Interviewer: The target is bacterial ketosteroid isomerase: MDKHTAILKKAYYAMNVRDVDTALSMMHPEVCWSNGTEGGYVQGVTNVRDYWAKQWSIIDPDVEPLQFTNEGNGKITVDVRQVIRDMHENVVSDDTLKHVFLMKDGLIASMEVHKHGN

The starting nanobody, numbered sequentially along its chain, is: EVQLLESGGGEVQPGGSLRLSCAASGFTFSNYRMSWYRQAPGKQREWVSIISRSGGAKYAESVKGRFTISRDNAKNTLYLQMSSLRAEDTAVYYCARLGPFGRAGRISSIDYWGQGTLVTVKP

Predicted starting complex, target first:
Amino acid sequence: MDKHTAILKKAYYAMNVRDVDTALSMMHPEVCWSNGTEGGYVQGVTNVRDYWAKQWSIIDPDVEPLQFTNEGNGKITVDVRQVIRDMHENVVSDDTLKHVFLMKDGLIASMEVHKHGN
Amino acid sequence: EVQLLESGGGEVQPGGSLRLSCAASGFTFSNYRMSWYRQAPGKQREWVSIISRSGGAKYAESVKGRFTISRDNAKNTLYLQMSSLRAEDTAVYYCARLGPFGRAGRISSIDYWGQGTLVTVKP
């Protein structure tokens, strides 16, 4: 398993168990992170922390990495299953998506969200 | 080491009440969704209730209105308040932690189980 894939697996686990400090430690301080709620991007780990805190106050997402594709030059595409629950354990969506990561010096430099369709 | 330690089981008359507790250690309790399951003699283990990280709850139809799941994140403790108990509620009750991708009522979603506490509803 290549080292960038191993880092991303650890990051997904940390995010899904709300271990924010571990998840952010995997990112460049100036990371560019896709804003799935409002569109656009969130810049920097401090702003990613705030983005997640706000998100988790209204929804309860869990994101399962299904397959990692190393595209070369630090680019890794991850097929994911995203299940979003409201604060009352009701599933409000259950979708497949792509996350496209750019890895730089062993850290996440950016993450983009692409829809699979269906 | 993850530990889930149930207590509060015992014998009770029909219509009675019991409160089960599950003391959790070895992990950040507030970050996990938690469940109660039960297993009656000769039956498969069945889902009873689930509680979200924030305290929202869902129940199996057979216990809805009689059982209340709750959590105290400051004390790392999960509770099940049982009332209006019936003979069919006799079972070993298990505290269960859902893994990060877990779903309510899906037993394969449980990544850690307690040892169980016996509840007996006498005739």
């Amino acid at each position: 398993m290549d080292k960038h894939t191993a880092i991303l697996k650890k990051a997904y686990y940390a995010m899904n168990v709300r271990d924010v400090d571990t998840a952010l430690s995997m990112m460049h301080p100036e990371v560019c992170w896709s804003n799935g709620t409002e569109g656009g991007y969130v810049q920097g780990v401090t702003n990613v922390r705030d983005y997640w805190a706000k998100q988790w106050s209204i929804i309860d997402p869990d994101v399962e990495p299904l397959q990692f594709t190393n595209e070369g030059n630090g680019k890794i595409t991850v097929d994911v299953r995203q299940v979003i629950r409201d604060m009352h354990e009701n599933v409000v969506s259950d979708d497949t998506l792509k996350h496209v990561f750019l890895m730089k010096d062993g850290l996440i430099a950016s993450m983009e969200v692409h829809k699979h369709g269906n | 080491e993850v530990q889930l330690l149930e207590s509060g089981g015992g014998e009770v008359q029909p219509g009675g009440s019991l409160r089960l507790s599950c003391a959790a250690s070895g992990f950040t309790f507030s970050n996990y969704r938690m469940s109660w399951y039960r297993q009656a003699p000769g039956k498969q283990r069945e889902w009873v209730s689930i509680i979200s990280r924030s305290g929202g709850a869902k129940y199996a139809e057979s216990v809805k209105g009689r059982f209340t799941i709750s959590r105290d994140n400051a004390k790392n403790t999960l509770y099940l308040q049982m009332s209006s108990l019936r003979a069919e509620d006799t079972a070993v009750y298990y505290c269960a932690r859902l893994g990060p991708f877990g779903r309510a009522g899906r037993i394969s979603s449980i990544d850690y189980w307690g040892q169980g506490t016996l509840v007996t509803v006498k005739p």

Designer: All structures and outcomes here are computed predictions, not laboratory measurements.

Interviewer: The first step is Lys58→Ser in the binder's CDR2. The lysine rests against target Glu89 and hydrogen-bonds to Asn90. What happens?

Designer: Computed binding goes down sharply, and no reliable pose emerges. Serine is probably too short to keep those contacts.

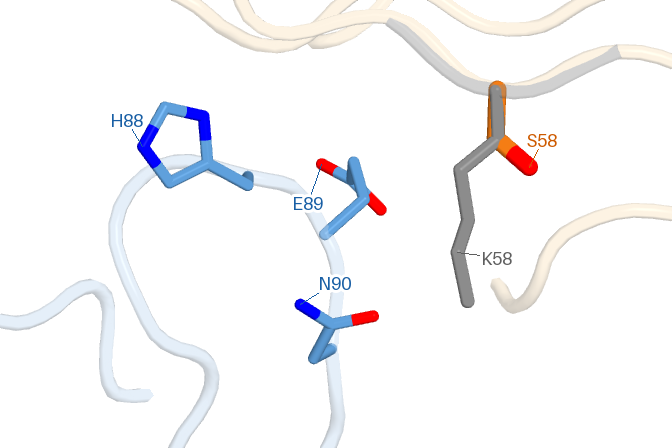
Lys58→Ser on the earlier pose near target Glu89 and Asn90, with the old side chain gray, the new orange and target residues blue. In every panel, a dashed line is a polar contact in that particular model; the text goes by what most predictions agree on, which may be fewer bonds.

Interviewer: What about Ser52→Arg, also in CDR2? The serine lies against target Glu89.

Designer: Predicted affinity is far lower, with no dependable placement of the binder. Arginine may not fit these surroundings.

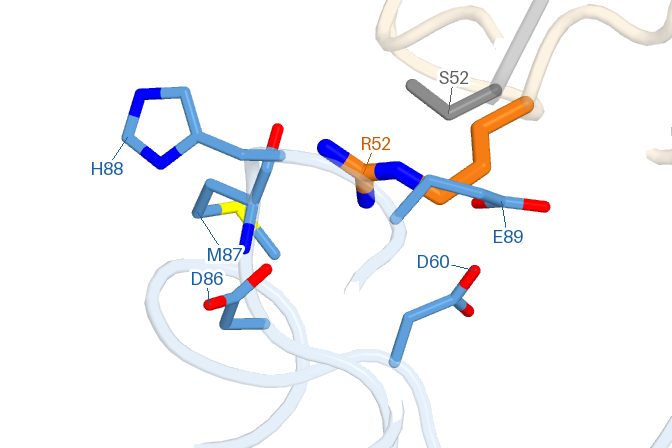
Ser52→Arg near target Asp60, Met87 and Glu89.

Interviewer: Next come Asn31→Arg, Lys58→Ile and Ile107→Glu. CDR1's Asn31 touches target Val17 and Arg18, hydrogen-bonding to Val17's backbone. Lys58 meets target Glu89 and Asn90, while CDR3's Ile107 has no stable contact.

Designer: The combination is expected to hurt. Arg31 only grazes the target, Ile58 keeps Glu89 but not Asn90, and Glu107 finds no partner. The lost hydrogen bonds may be responsible.

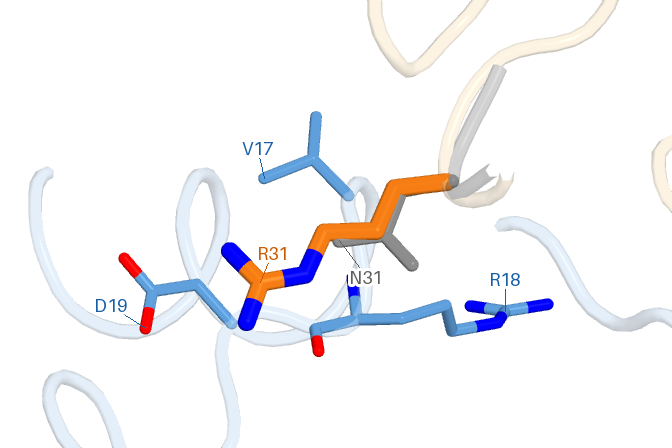
Asn31→Arg near target Val17, Arg18 and Asp19.

Interviewer: And Asn31→Leu alone, at that contact with target Val17 and Arg18?

Designer: It is a much poorer predicted binder, without a convincing pose. Leucine is similar in size, but its side chain cannot hydrogen-bond, which likely matters here.

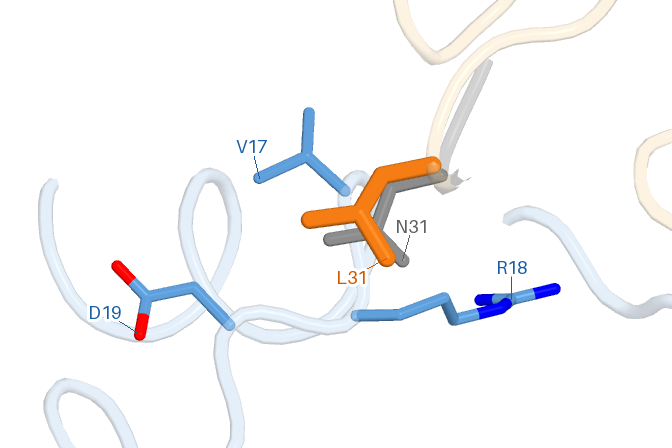
Asn31→Leu near target Val17, Arg18 and Asp19.

Interviewer: How does Ser52→Thr fare, beside target Glu89?

Designer: It is predicted to be very harmful, and the pose becomes uncertain. Threonine keeps the hydroxyl, so its branching may be the problem.

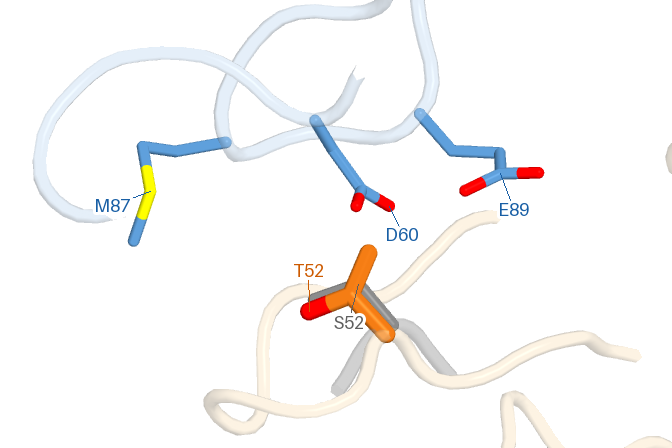
Ser52→Thr near target Asp60, Met87 and Glu89.

Interviewer: In CDR3, Phe101 sits against target Asn16, Val63, Glu64 and Pro65. What does Phe101→Tyr do?

Designer: Computed binding goes up, and Tyr101 enters the working design. The ring keeps its packing and gains a hydrogen bond to target Asn16, suggesting that a hydroxyl suits this partly polar patch.

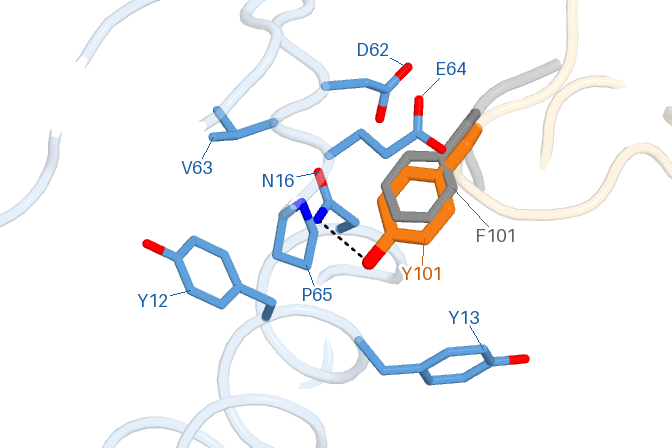
Phe101→Tyr near target Asn16, Val63, Glu64 and Pro65.

Interviewer: Now Ser52→Arg with Ser54→Gly. Here Ser52 brushes target Met87 and Glu89, and Ser54 hydrogen-bonds to Met87's backbone.

Designer: Predicted affinity is lower. Arg52 forms salt bridges with target Asp62 and Glu89 but presses against the positive Arg85, and Gly54 only skims Glu89. Binder Tyr101 gains a bond to target Tyr13's backbone, while binder Arg33, Ile50 and Arg53 lose packing. The losses apparently outweigh the gains.

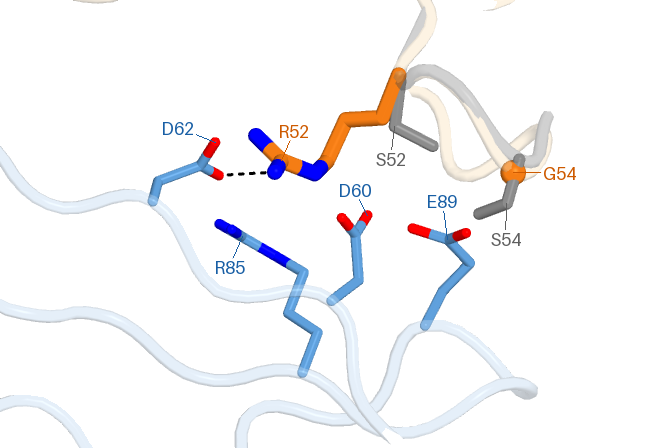
Ser52→Arg and Ser54→Gly near target Asp62, Arg85 and Glu89, with the old binder overlaid on the new pose.

Interviewer: Suppose those serines again become Arg52 and Gly54, together with Leu98→Asp, at a CDR3 position without lasting target contact?

Designer: That is a better predicted binder, and all three substitutions join the working design. The pose shifts: target Glu89 takes a salt bridge from Arg52 and a hydrogen bond from Gly54's backbone, losing binder Arg33 and Ile50. Binder Arg53 bonds to target Pro61's backbone, and binder Tyr101 and Asp111 to target Tyr13. Asp98 alone distinguishes this from the previous step, yet has no steady target partner. It may act through loop shape or by offsetting the binder's positive charges.

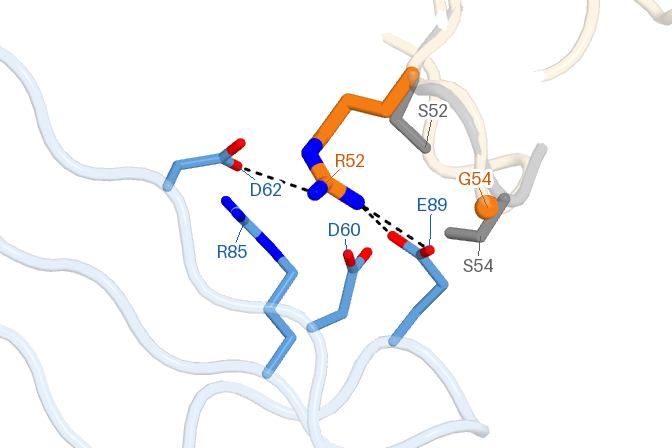
Ser52→Arg and Ser54→Gly near target Asp60, Asp62, Arg85 and Glu89, with the old binder overlaid on the new pose.

Interviewer: What of Tyr32→Ala and Arg33→Asn in CDR1? Tyr32 leans on target Val17, and Arg33 pairs with target Asp62 near Arg85.

Designer: Computed binding goes down. Neither new residue holds a contact, and binder Asn31 stops packing against Val17. Both replacements are probably too short.

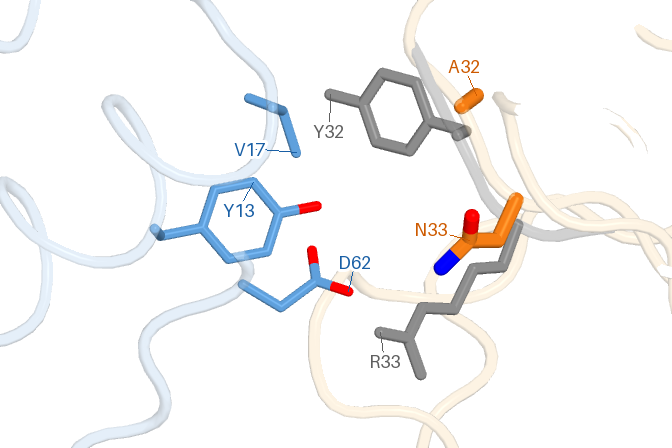
Tyr32→Ala and Arg33→Asn near target Tyr13, Val17 and Asp62.

Interviewer: And Ser108→Asp with Ser109→Asp? Neither CDR3 serine consistently touches the target.

Designer: The pair is expected to help and joins the working design. The aspartates make no stable contacts either, so the interface does not explain the gain.

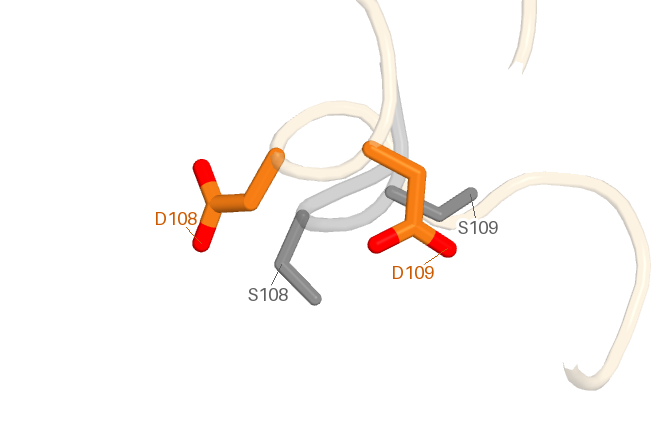
Ser108→Asp and Ser109→Asp, with no target residue close enough to draw.

Interviewer: Next are Asp98→Gly and Tyr101→Phe. Asp98 has no regular target partner; Tyr101 bonds to target Tyr13's backbone and lies against Asn16, Glu64 and Pro65.

Designer: Predicted affinity is much lower, despite new salt bridges elsewhere. Phe101 keeps the packing but loses the hydrogen bond, and Gly98 remains unengaged. The missing hydroxyl, a looser loop or both could be responsible.

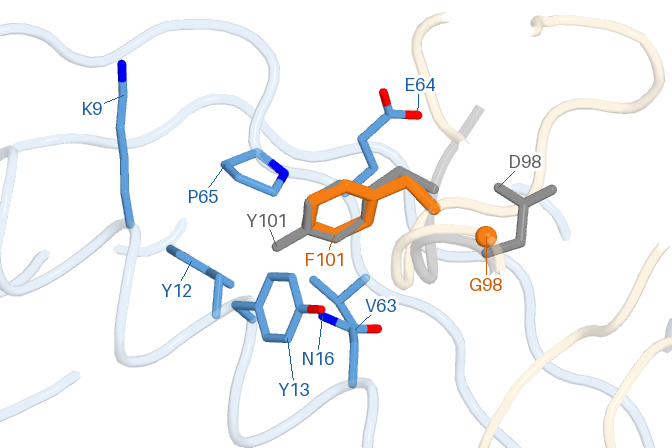
Tyr101→Phe and Asp98→Gly, with target Tyr13, Asn16, Glu64 and Pro65.

Interviewer: How about Gly56→Tyr with Pro100→His? In CDR2, Gly56's backbone bonds to target Glu89; in CDR3, Pro100 nestles against target Tyr13, Asn16 and Val17.

Designer: Together they are predicted to be very harmful, leaving no trustworthy pose. Either bulky ring might crowd a close contact.

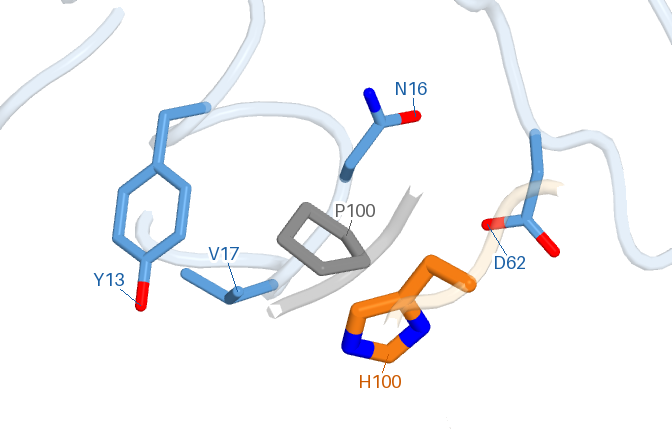
Pro100→His near target Tyr13, Asn16 and Val17.

Interviewer: And Pro100→Ile alone, on that same patch?

Designer: Computed binding goes down steeply. Ile100 touches target Tyr13 and Val17 but not Asn16, where binder Tyr101 trades packing for a hydrogen bond. Proline's compact, rigid ring seems to supply something hydrophobicity alone cannot.

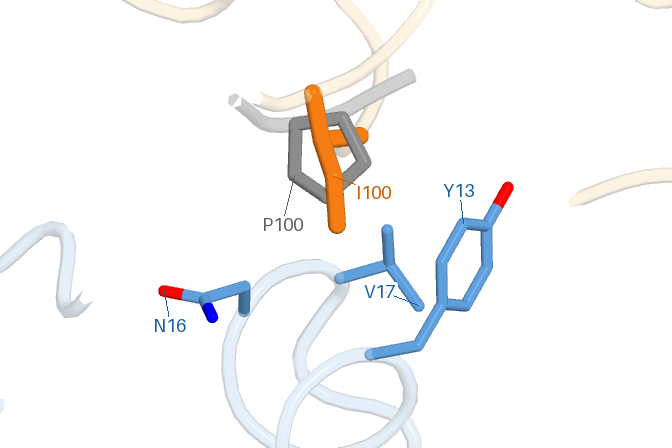
Pro100→Ile near target Tyr13, Asn16 and Val17.

Interviewer: What does Asp98→Ala do, given that the aspartate has no firm target contact?

Designer: It is expected to hurt. Ala98 has none either, and binder Tyr101 again swaps packing for a hydrogen bond at target Asn16. Aspartate outperforms both leucine and alanine, presumably indirectly.

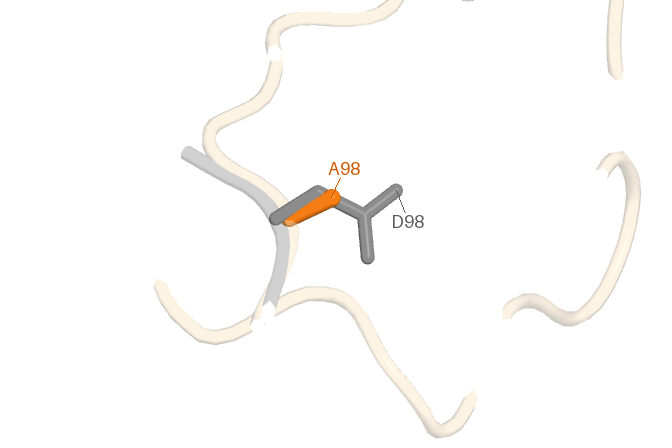
Asp98→Ala, with no target residue close enough to draw.

Interviewer: Then Arg52→Asp with Tyr101→Phe? Arg52 pairs with target Glu89 and rests on Arg85, while Tyr101 meets target Tyr13, Asn16, Glu64 and Pro65.

Designer: This is a far poorer predicted binder, with no settled pose. Aspartate may repel Glu89, and phenylalanine lacks the hydroxyl, but their effects cannot be separated.

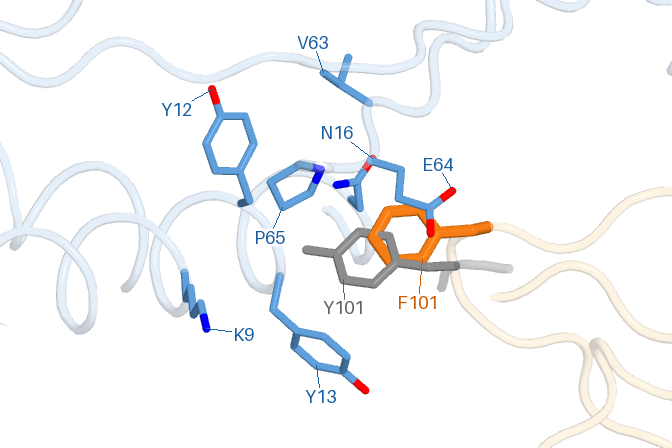
Tyr101→Phe near target Tyr13, Asn16, Glu64 and Pro65.

Interviewer: Consider Arg52→Asp, Gly54→His and Gly102→His. The first two positions hold target Glu89, and CDR3's Gly102 grazes target Glu64.

Designer: Predicted affinity is far lower. In a shifted pose, Asp52 bonds to Glu89's backbone but sits near its negative charge. His54 touches target Met87, and His102 reaches target Asp62, Arg81, Val83 and Arg85. These additions may not repay replacing a salt bridge with repulsion.

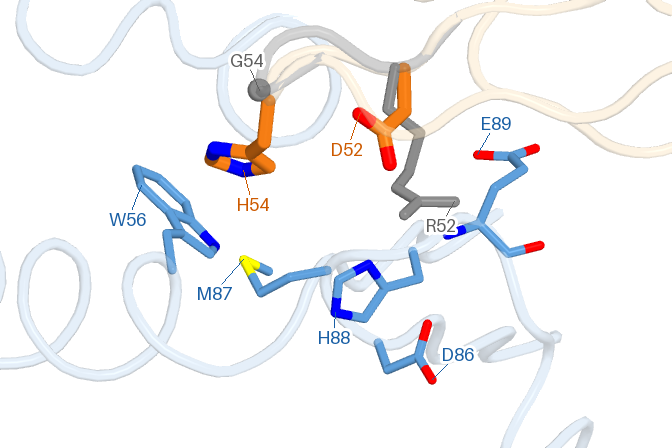
Arg52→Asp and Gly54→His near target Met87 and Glu89, with the old binder overlaid on the new pose.

Interviewer: What about Tyr32→Met and Tyr101→Asn? Tyr32 contacts target Val17, and Tyr101 spans target Tyr13, Asn16, Glu64 and Pro65.

Designer: Computed binding goes down a long way. Met32 keeps Val17, while Asn101 bonds to Asn16 and touches Glu64 but loses Tyr13 and Pro65. The missing ring at 101 is a plausible cause, though not an isolated one.

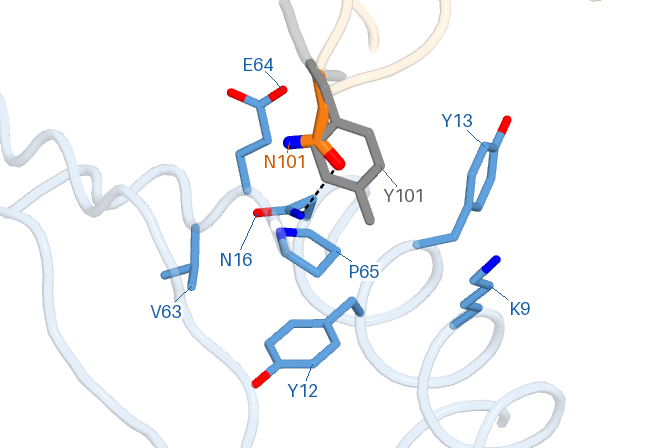
Tyr101→Asn near target Tyr13, Asn16, Glu64 and Pro65.

Interviewer: And Asn31→Pro, Gly54→Glu and Gly102→Ser? Asn31 bonds to target Val17, Gly54 bonds to target Glu89, and Gly102 skims target Glu64.

Designer: They are expected to hurt badly. Pro31 keeps its packing without the hydrogen bond, Glu54 merely brushes target Asp60 and Glu89, and Ser102 has no stable partner. Binder Pro100 also loses target Asn16 and Val17. Lost bonds and an acid facing acids could both contribute.

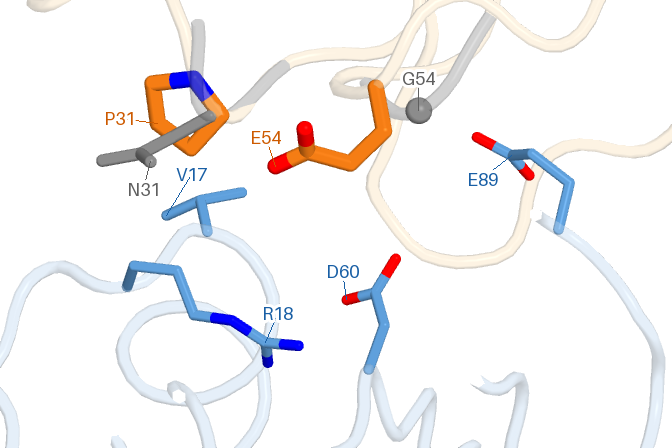
Asn31→Pro and Gly54→Glu near target Val17, Arg18, Asp60 and Glu89.

Interviewer: Which design is best overall?

Designer: The working design carrying Ser52→Arg, Ser54→Gly, Leu98→Asp, Phe101→Tyr, Ser108→Asp and Ser109→Asp. Its predicted affinity is far higher than the starting nanobody's, and its interface is confidently modelled.

Its sequence is: EVQLLESGGGEVQPGGSLRLSCAASGFTFSNYRMSWYRQAPGKQREWVSIIRRGGGAKYAESVKGRFTISRDNAKNTLYLQMSSLRAEDTAVYYCARDGPYGRAGRIDDIDYWGQGTLVTVKP

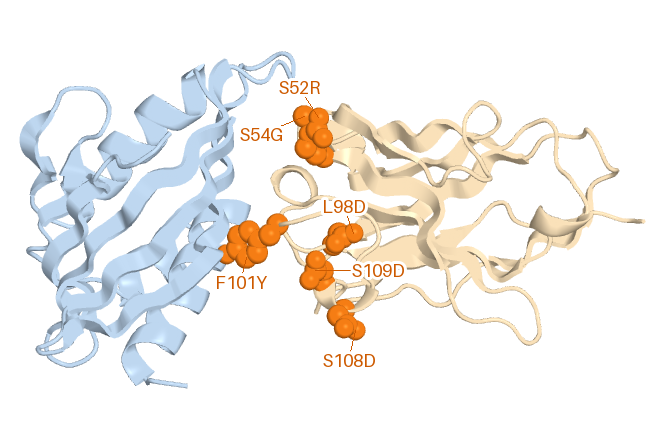
The final complex, with the target pale blue, the binder pale orange and side chains that differ from the start as orange spheres.

Interviewer: So what does this target want from a binder?

Designer: Around the target's Tyr13, Asn16 and Val17, the predictions favor a hydrogen-bonding asparagine at binder position 31, a compact proline at 100 and a tyrosine at 101, whose ring also covers target Glu64 and Pro65. Binder Tyr32 adds packing, although it is never changed alone.

For the target's acidic residues, they favor binder Arg53 facing Asp60 and Asp62, and Arg52 facing Glu89, with glycines at 54 and 56 offering backbone hydrogen bonds. Arg52 and Gly54 come out ahead only alongside Asp98. That aspartate and the pair at 108 and 109 are favored without steady target contacts.

The predictions argue against removing the hydrogen bond at 31 or replacing Pro100. Less certainly, since those substitutions come in combinations, they disfavor acids at 52 or 54, bulk at the interface glycines and losing the ring at 101.